# Tuning an antibody Fv against a STAS-domain protein

The starting design is an antibody Fv modelled against a putative NTP binding protein from Gammaproteobacteria that contains a STAS domain. All structures and binding effects here are computed predictions, not experimental findings.

Target: MSGLNIIDKGAGHYLVEGDLTFATIDKQTVKSLSFLTAYKEITLDLGQVRNTDSAGLALMIEWIKYCRAKRTLLRFSNVPKQLLSMARLSGFDQDAHFAVHLG

Starting design: VH: QVQLVQSGAEVKKPGSSVKVSCKASGYTFTDYILHWVRQAPGQGLEWMGVIDPGGGDTDYNQRFKGRVTITADESTSTAYMELSSLRSEDTAVYYCARRRSGQTYLDYWGQGTLVTVSS VL: DIVMTQTPLSLSVTPGQPASISCRSSRSYLFDGASENLHWYLQKPGQSPQLLIYKVSNRYIGVPDRFSGSGSGTDFTLKISRVEAEDVGVYYCSQMNLTQQTFGQGTKLEIK

H: and L: mark the binder's heavy and light chains, each numbered sequentially, and unprefixed residues belong to the target.

The Fv sits mainly on a helix carrying S85, R88, L89 and S90. H:D52 forms a salt bridge with R88, H:D57 hydrogen-bonds to S85, and H:R99 to the L89 backbone. H:V50 and L:T99 pack against L89, and L:M96 against S90. In the following loop, H:S101 and the H:G102 backbone hydrogen-bond to D93, while L:F31 lies across I61, I64, K65, R68 and F92.

Each candidate is built on and compared with the reference, meaning the best design so far.

## The heavy chain around S85, R88 and D93

Swapping in H:D52V and H:D57M is predicted to leave the Fv a much weaker binder. These CDR-H2 aspartates supply the R88 salt bridge and the S85 hydrogen bond, and nonpolar side chains are poor substitutes for either job. The candidate has no reliable pose, so that explanation is an inference.

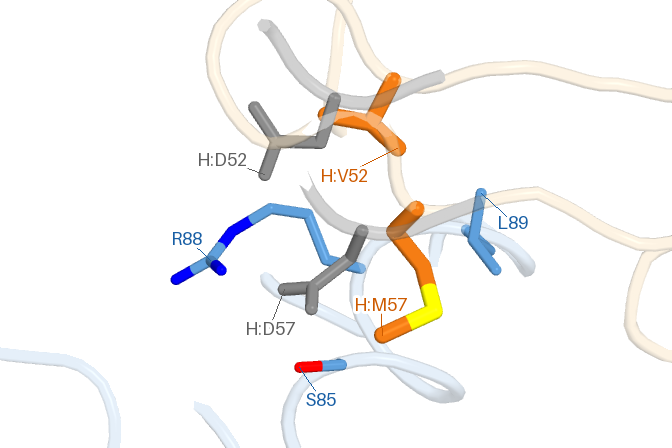
H:D52V and H:D57M beside S85, R88 and L89, with old side chains gray, new ones orange and target residues blue. Here and below, any dashes link polar atoms that lie close in one sampled model; a bond that most other predictions lack is treated as absent in the text.

Combining H:S101N with L:F31G weakens predicted binding. Asparagine alters the CDR-H3 side chain that bonds to D93, and glycine deletes the CDR-L1 ring resting on I61, I64 and F92. Losing that much packing surface is a plausible cost, although no trustworthy pose emerges to confirm it.

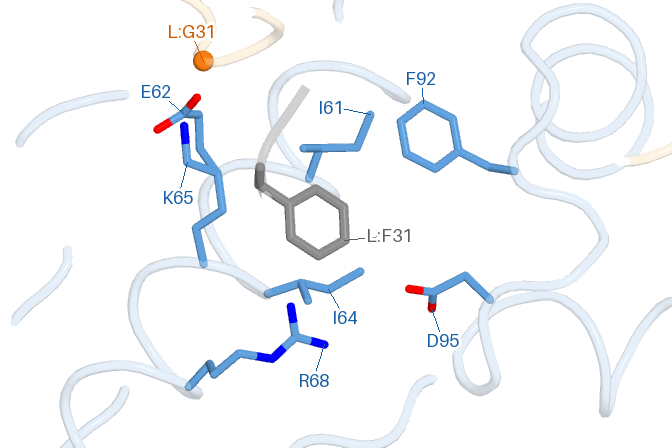
L:F31G, overlaid on the earlier pose, near I61, I64, K65, R68 and F92.

Judged against the reference, H:D57S, H:S101T and L:N97F confer improved predicted binding. H:S57 trades the S85 hydrogen bond for packing on L89, where a small neutral residue may sit more comfortably than a charge. H:T101 gives up the D93 bond and only grazes R88, D93 and Q94. L:97 in CDR-L3 has no lasting contact before or after. The credit cannot be divided, and all three changes enter the reference.

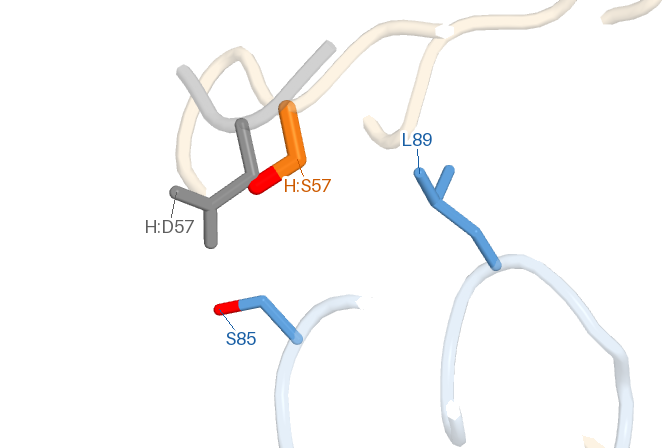
H:D57S next to S85 and L89.

The predicted call for H:S57D with H:R100D is a large loss. H:D57 regains the S85 hydrogen bond in place of the L89 packing, while H:100 has no stable target contact as either residue. Both changes make the binder more negative, which may be unwelcome near D93, or the charge reversal may disturb CDR-H3 itself.

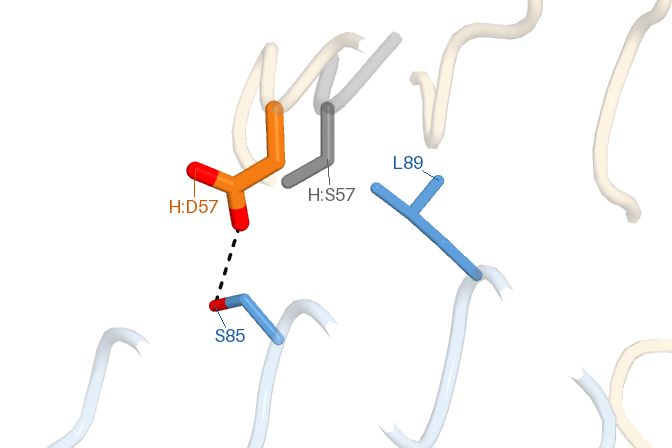
H:S57D next to S85 and L89.

## Both chains around L89 and F92

The candidate bearing H:V50P and L:Y29F is predicted to underperform the reference. H:P50 packs on L89 as the valine does, and L:F29 keeps the tyrosine's F92 contact while adding I61. The contacts do not explain the decline, though proline, lacking a backbone NH, could strain the strand at the base of CDR-H2.

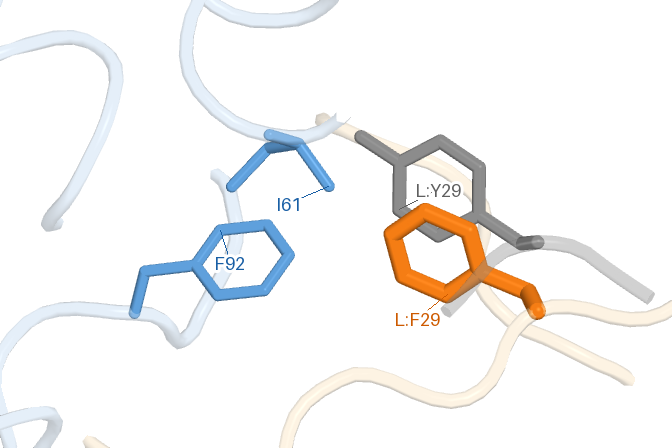
L:Y29F beside I61 and F92.

The H:T101S, L:Y60F variant shows reduced binding in the model. Serine restores the D93 hydrogen bond, and L:60 in CDR-L2 has no regular target contact either way. Elsewhere, L:Y29 loses its packing on F92. Recovering a hydrogen bond evidently does not guarantee a better overall prediction.

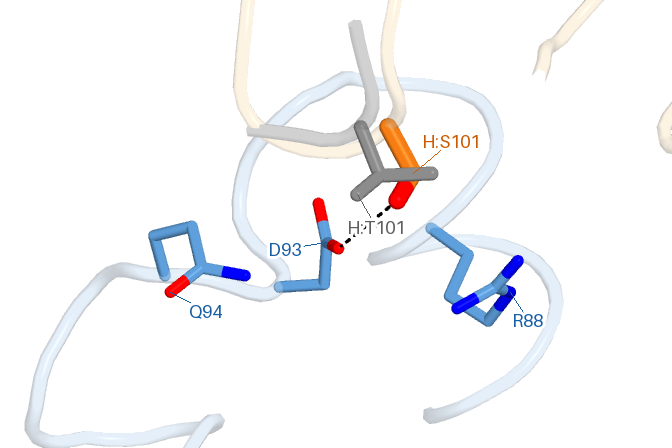
H:T101S near R88, D93 and Q94.

Introducing H:I51F, H:G102R and L:T99S is expected to make a weaker binder. H:R102 replaces glycine's backbone bond to D93 with a salt bridge and packs on D93 and Q94. L:S99 stays on L89 and adds a backbone hydrogen bond to S90, while H:51 still only brushes L89. Since the contacts look richer, the cost may be internal: CDR-H3 may need glycine's flexibility, or the phenylalanine may crowd its neighbours.

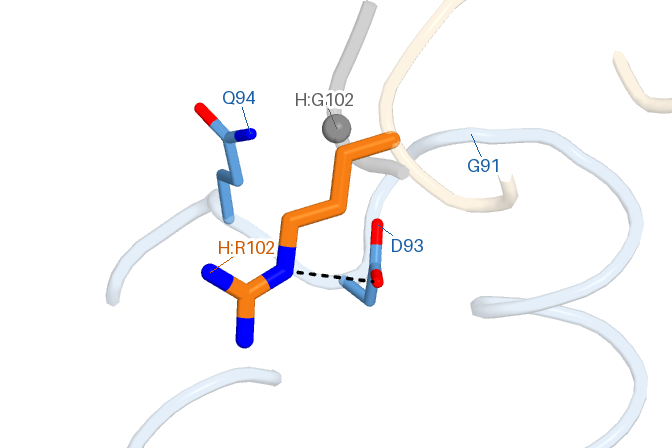
H:G102R beside G91, D93 and Q94.

Together, H:T101Q, L:S28E and L:L98N sharply weaken predicted binding, and the pose becomes uncertain. In the reference, H:T101 and L:S28 are marginal, the latter just reaching K65, whereas L:L98 packs on L57. Putting a polar amide in that leucine-to-leucine contact is the likeliest suspect, but it is not tested alone.

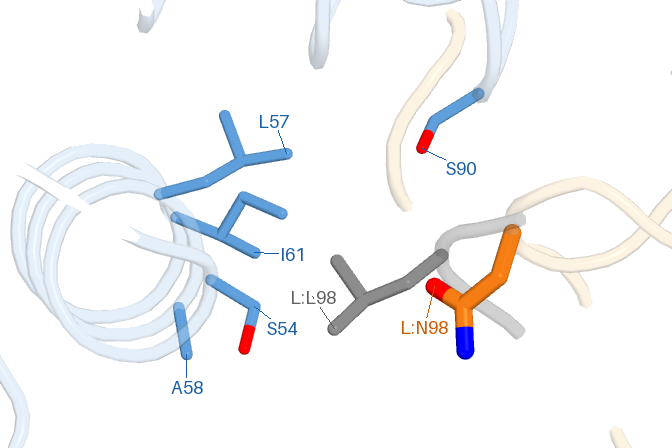
L:L98N with S54, L57, A58, I61 and S90.

Relative to the reference, H:S57E, L:M96S and L:T99H confer diminished predicted binding. H:E57 packs on S85 as well as L89, and L:H99 keeps L89 while adding packing and a hydrogen bond at S90. However, L:S96 is left without methionine's S90 contact, the pose shifts, and L:Y29 comes off F92. The new contacts may simply fail to compensate.

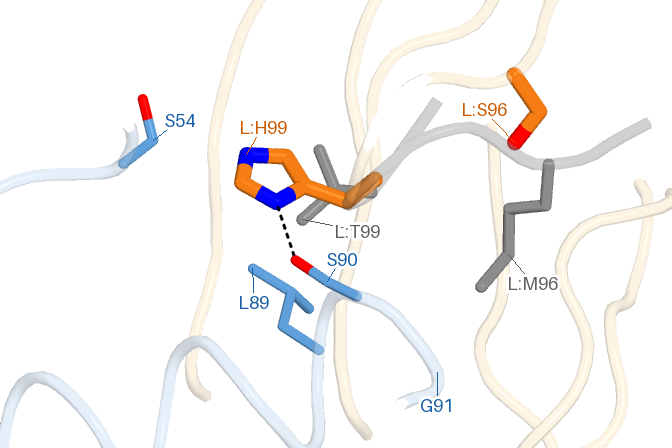
L:T99H and L:M96S around S54, L89, S90 and G91.

## CDR-L1 and the neighbouring loops

The predicted call for L:D32L with L:Q101M is a gain. L:D32 lies against R68, whereas leucine packs on I61, I64, F92 and D95, a largely hydrophobic patch that should suit it. L:Y29 loses F92 here too, so that contact looks dispensable. L:101 has no consistent target contact in either form, making leucine the more obvious contributor, though not a proven one. Both changes carry forward.

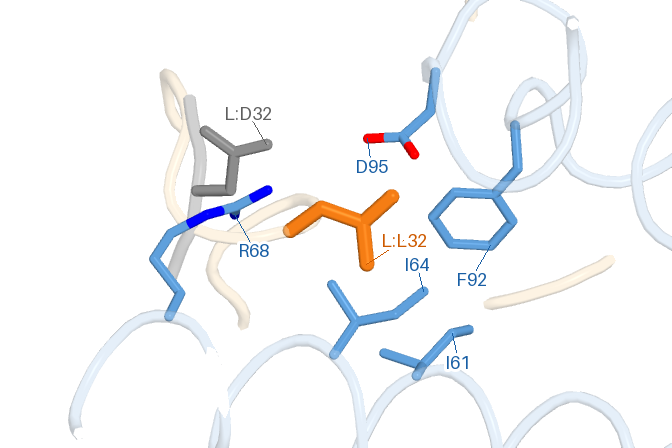
L:D32L among I61, I64, R68, F92 and D95.

With H:D52T and L:L32H, the candidate is predicted to fall far short of the reference. Threonine cannot form the R88 salt bridge, and histidine brings a polar ring to the patch leucine has just occupied. Either could be responsible, and there is no dependable pose to inspect.

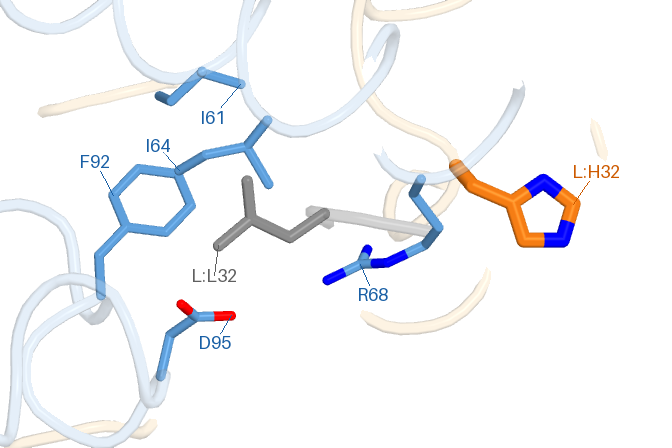
L:L32H, superimposed on the earlier pose, near I61, I64, R68, F92 and D95.

The L:L32I, L:M96Y variant shows improved predicted binding. L:Y96 keeps the S90 packing, adds L89, and hydrogen-bonds to the L89 backbone, a job suited to a ring tipped with a hydroxyl. L:I32 leaves the hydrophobic patch and only skims E62. Meanwhile, H:R99 gains a bond to the R88 backbone and L:L30 reaches K27 and V30. L:F31 now rests on I25, V30, A55 and A58, so the benefit may come from a broader reseating. This becomes the reference.

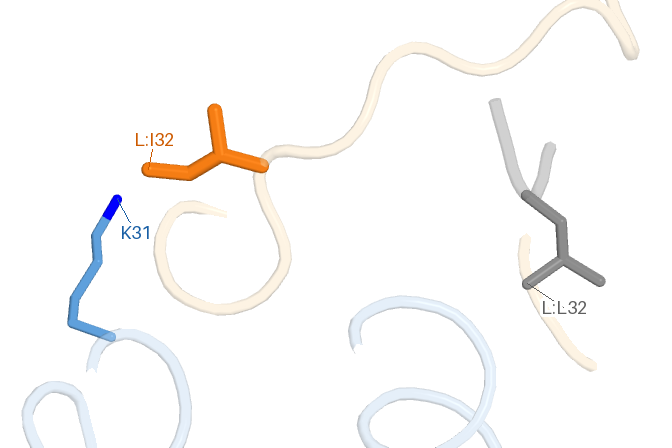
L:L32I near K31, with the old binder laid onto the new pose.

Swapping in H:D59V and L:F31I should, by prediction, leave a far weaker binder. H:V59 turns a glancing L89 contact into packing, and the H:T30 backbone gains a bond to R88. But L:I31 holds none of phenylalanine's contacts, L:L30 leaves K27 and V30, and the L:G33 backbone loses its bond to E62. The large flat ring probably anchors CDR-L1 in a way that hydrophobicity alone cannot.

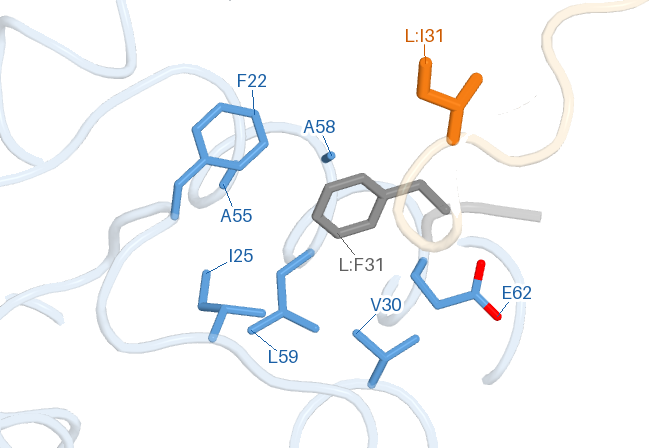
L:F31I facing F22, I25, V30, A55, A58, L59 and E62.

## CDR-H3 and the light chain along the helices

The combination of H:S57H, H:R99Y and H:T101S greatly weakens predicted binding and yields no credible pose. Histidine adds bulk beside L89, and serine trims a peripheral residue near D93. H:R99 bonds to the R88 and L89 backbone near the helix end, where exposed carbonyls suit arginine's positive charge. Tyrosine probably cannot reproduce that arrangement.

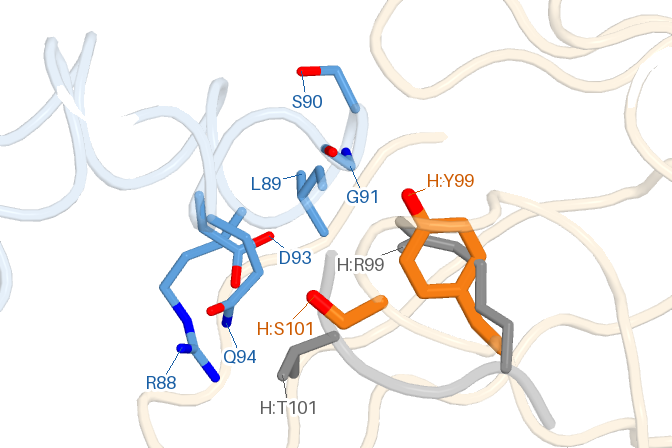
H:R99Y and H:T101S, placed on the earlier pose, near R88, L89, S90 and D93.

Compared with the reference, L:Y29H and L:G33Y confer essentially no change in predicted binding. L:29 has no persistent target contact before or after. L:Y33 keeps the backbone bond to E62 and adds packing on E62 and K65, and L:F31 also reaches E62. Contact with these flexible, charged side chains seems to buy little, and the reference stays.

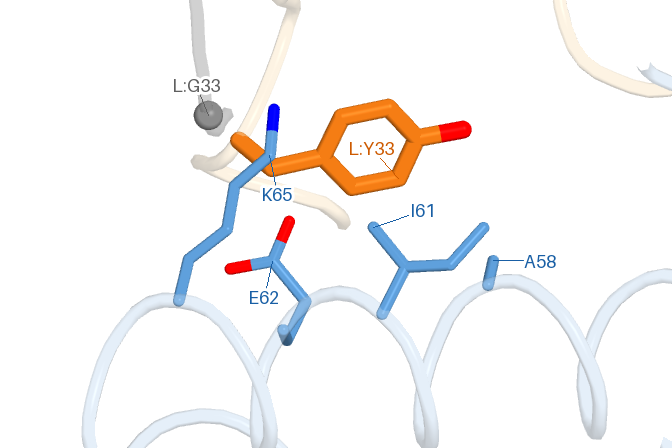
L:G33Y alongside A58, I61, E62 and K65.

The computed call for H:T104W with L:L98I is a heavy loss. Where threonine hardly meets S90 and G91, H:W104 bonds to the S90 backbone and packs on G91 and F92. L:I98 retains leucine's contacts with S54, L57 and A58. Yet the H:R99 bond to R88, the L:G33 bond to E62 and the L:L30 packing on V30 all disappear. A bulkier or differently branched side chain may nudge the whole interface out of register.

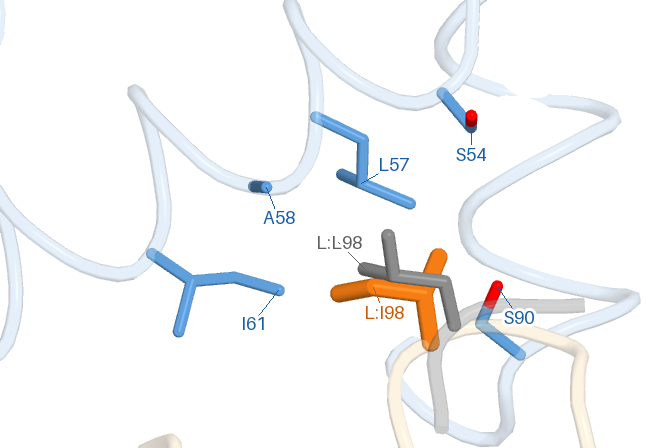
L:L98I against S54, L57, A58, I61 and S90.

The Fv carrying H:T104I and L:Y96W is predicted to underperform the reference badly. H:I104 remains at the fringe of S90 and G91. L:W96 lacks tyrosine's backbone bond and scarcely reaches L89 and S90. Although the L:T99 backbone gains a bond to S90, H:R99 loses R88 and L:L30 loses K27 and V30. This suggests that tyrosine's shape and hydroxyl matter beyond its being aromatic.

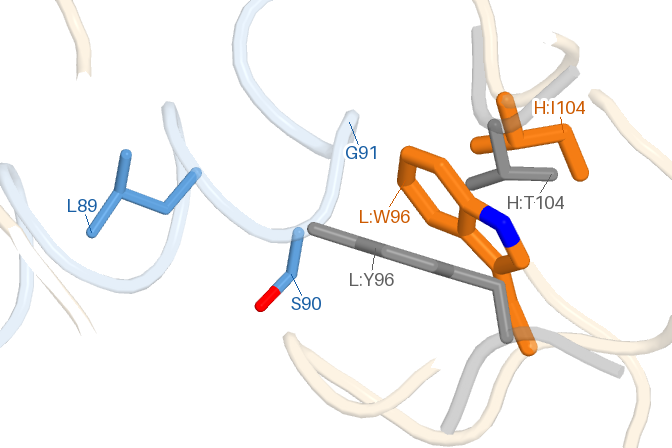
L:Y96W and H:T104I around L89, S90 and G91.

The H:D52P, L:Y96D variant shows greatly reduced predicted binding, with no convincing pose. Proline removes the charge that pairs with R88. Aspartate lacks tyrosine's reach and packing surface and, when charged, cannot donate a hydrogen bond to the L89 backbone. Both losses are plausible causes.

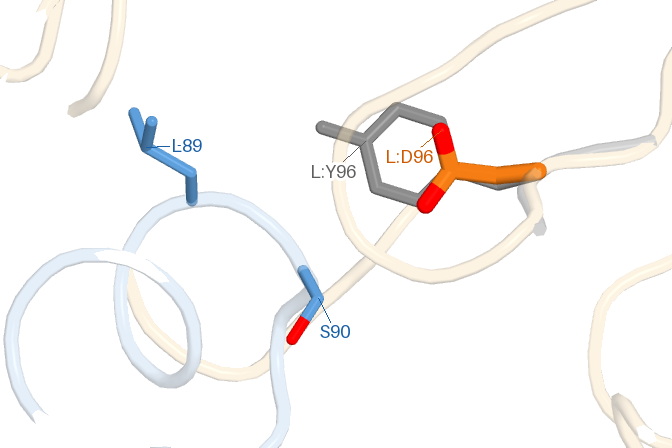
L:Y96D, overlaid on the earlier pose, beside L89 and S90.

## The resulting interface

The best design overall is the candidate that introduces L:L32I and L:M96Y: VH: QVQLVQSGAEVKKPGSSVKVSCKASGYTFTDYILHWVRQAPGQGLEWMGVIDPGGGSTDYNQRFKGRVTITADESTSTAYMELSSLRSEDTAVYYCARRRTGQTYLDYWGQGTLVTVSS VL: DIVMTQTPLSLSVTPGQPASISCRSSRSYLFIGASENLHWYLQKPGQSPQLLIYKVSNRYIGVPDRFSGSGSGTDFTLKISRVEAEDVGVYYCSQYFLTQMTFGQGTKLEIK

It differs from the start by H:D57S, H:S101T, L:D32I, L:M96Y, L:N97F and L:Q101M. Its predicted binding is far better than the starting design's, although the modelled interface is only moderately confident.

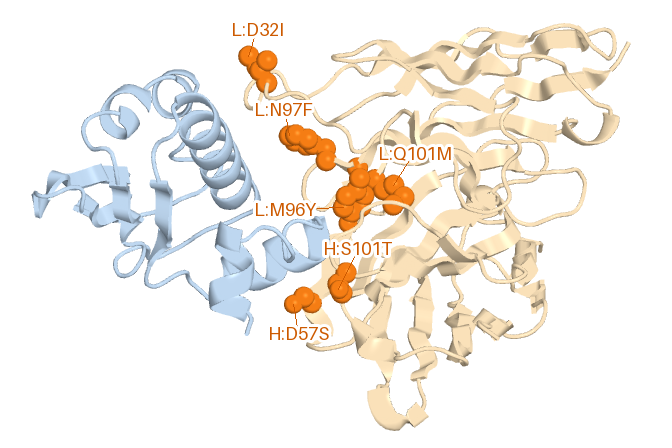
The whole final complex, with the target pale blue, the binder pale orange and side chains that differ from the start as orange spheres.

Every candidate combines changes, so preferences at single positions remain inferences. Around R88, L89 and S90, the predictions favor an aspartate at H:52 for the salt bridge, with arginine at H:99 and tyrosine at L:96 bonding to the target backbone. They favor compact, neutral neighbours for L89, namely H:V50, H:S57 and L:T99, the last also touching M86. Glycine at H:102 supplies a backbone bond to D93.

Across the rest of the site, the predictions favor well-fitted hydrophobic side chains: L:F31 on I25, V30, A55 and A58, L:L98 on S54, L57 and A58, and L:L30 on D26, K27 and V30. L:33 bonds to E62 through its backbone and appears to tolerate either glycine or tyrosine.

The predictions disfavor removing the H:52 charge, shrinking L:F31, replacing H:R99 or L:Y96, and enlarging H:102 or H:104. They also argue against chasing extra contacts at the rim when those come at the expense of the existing ones.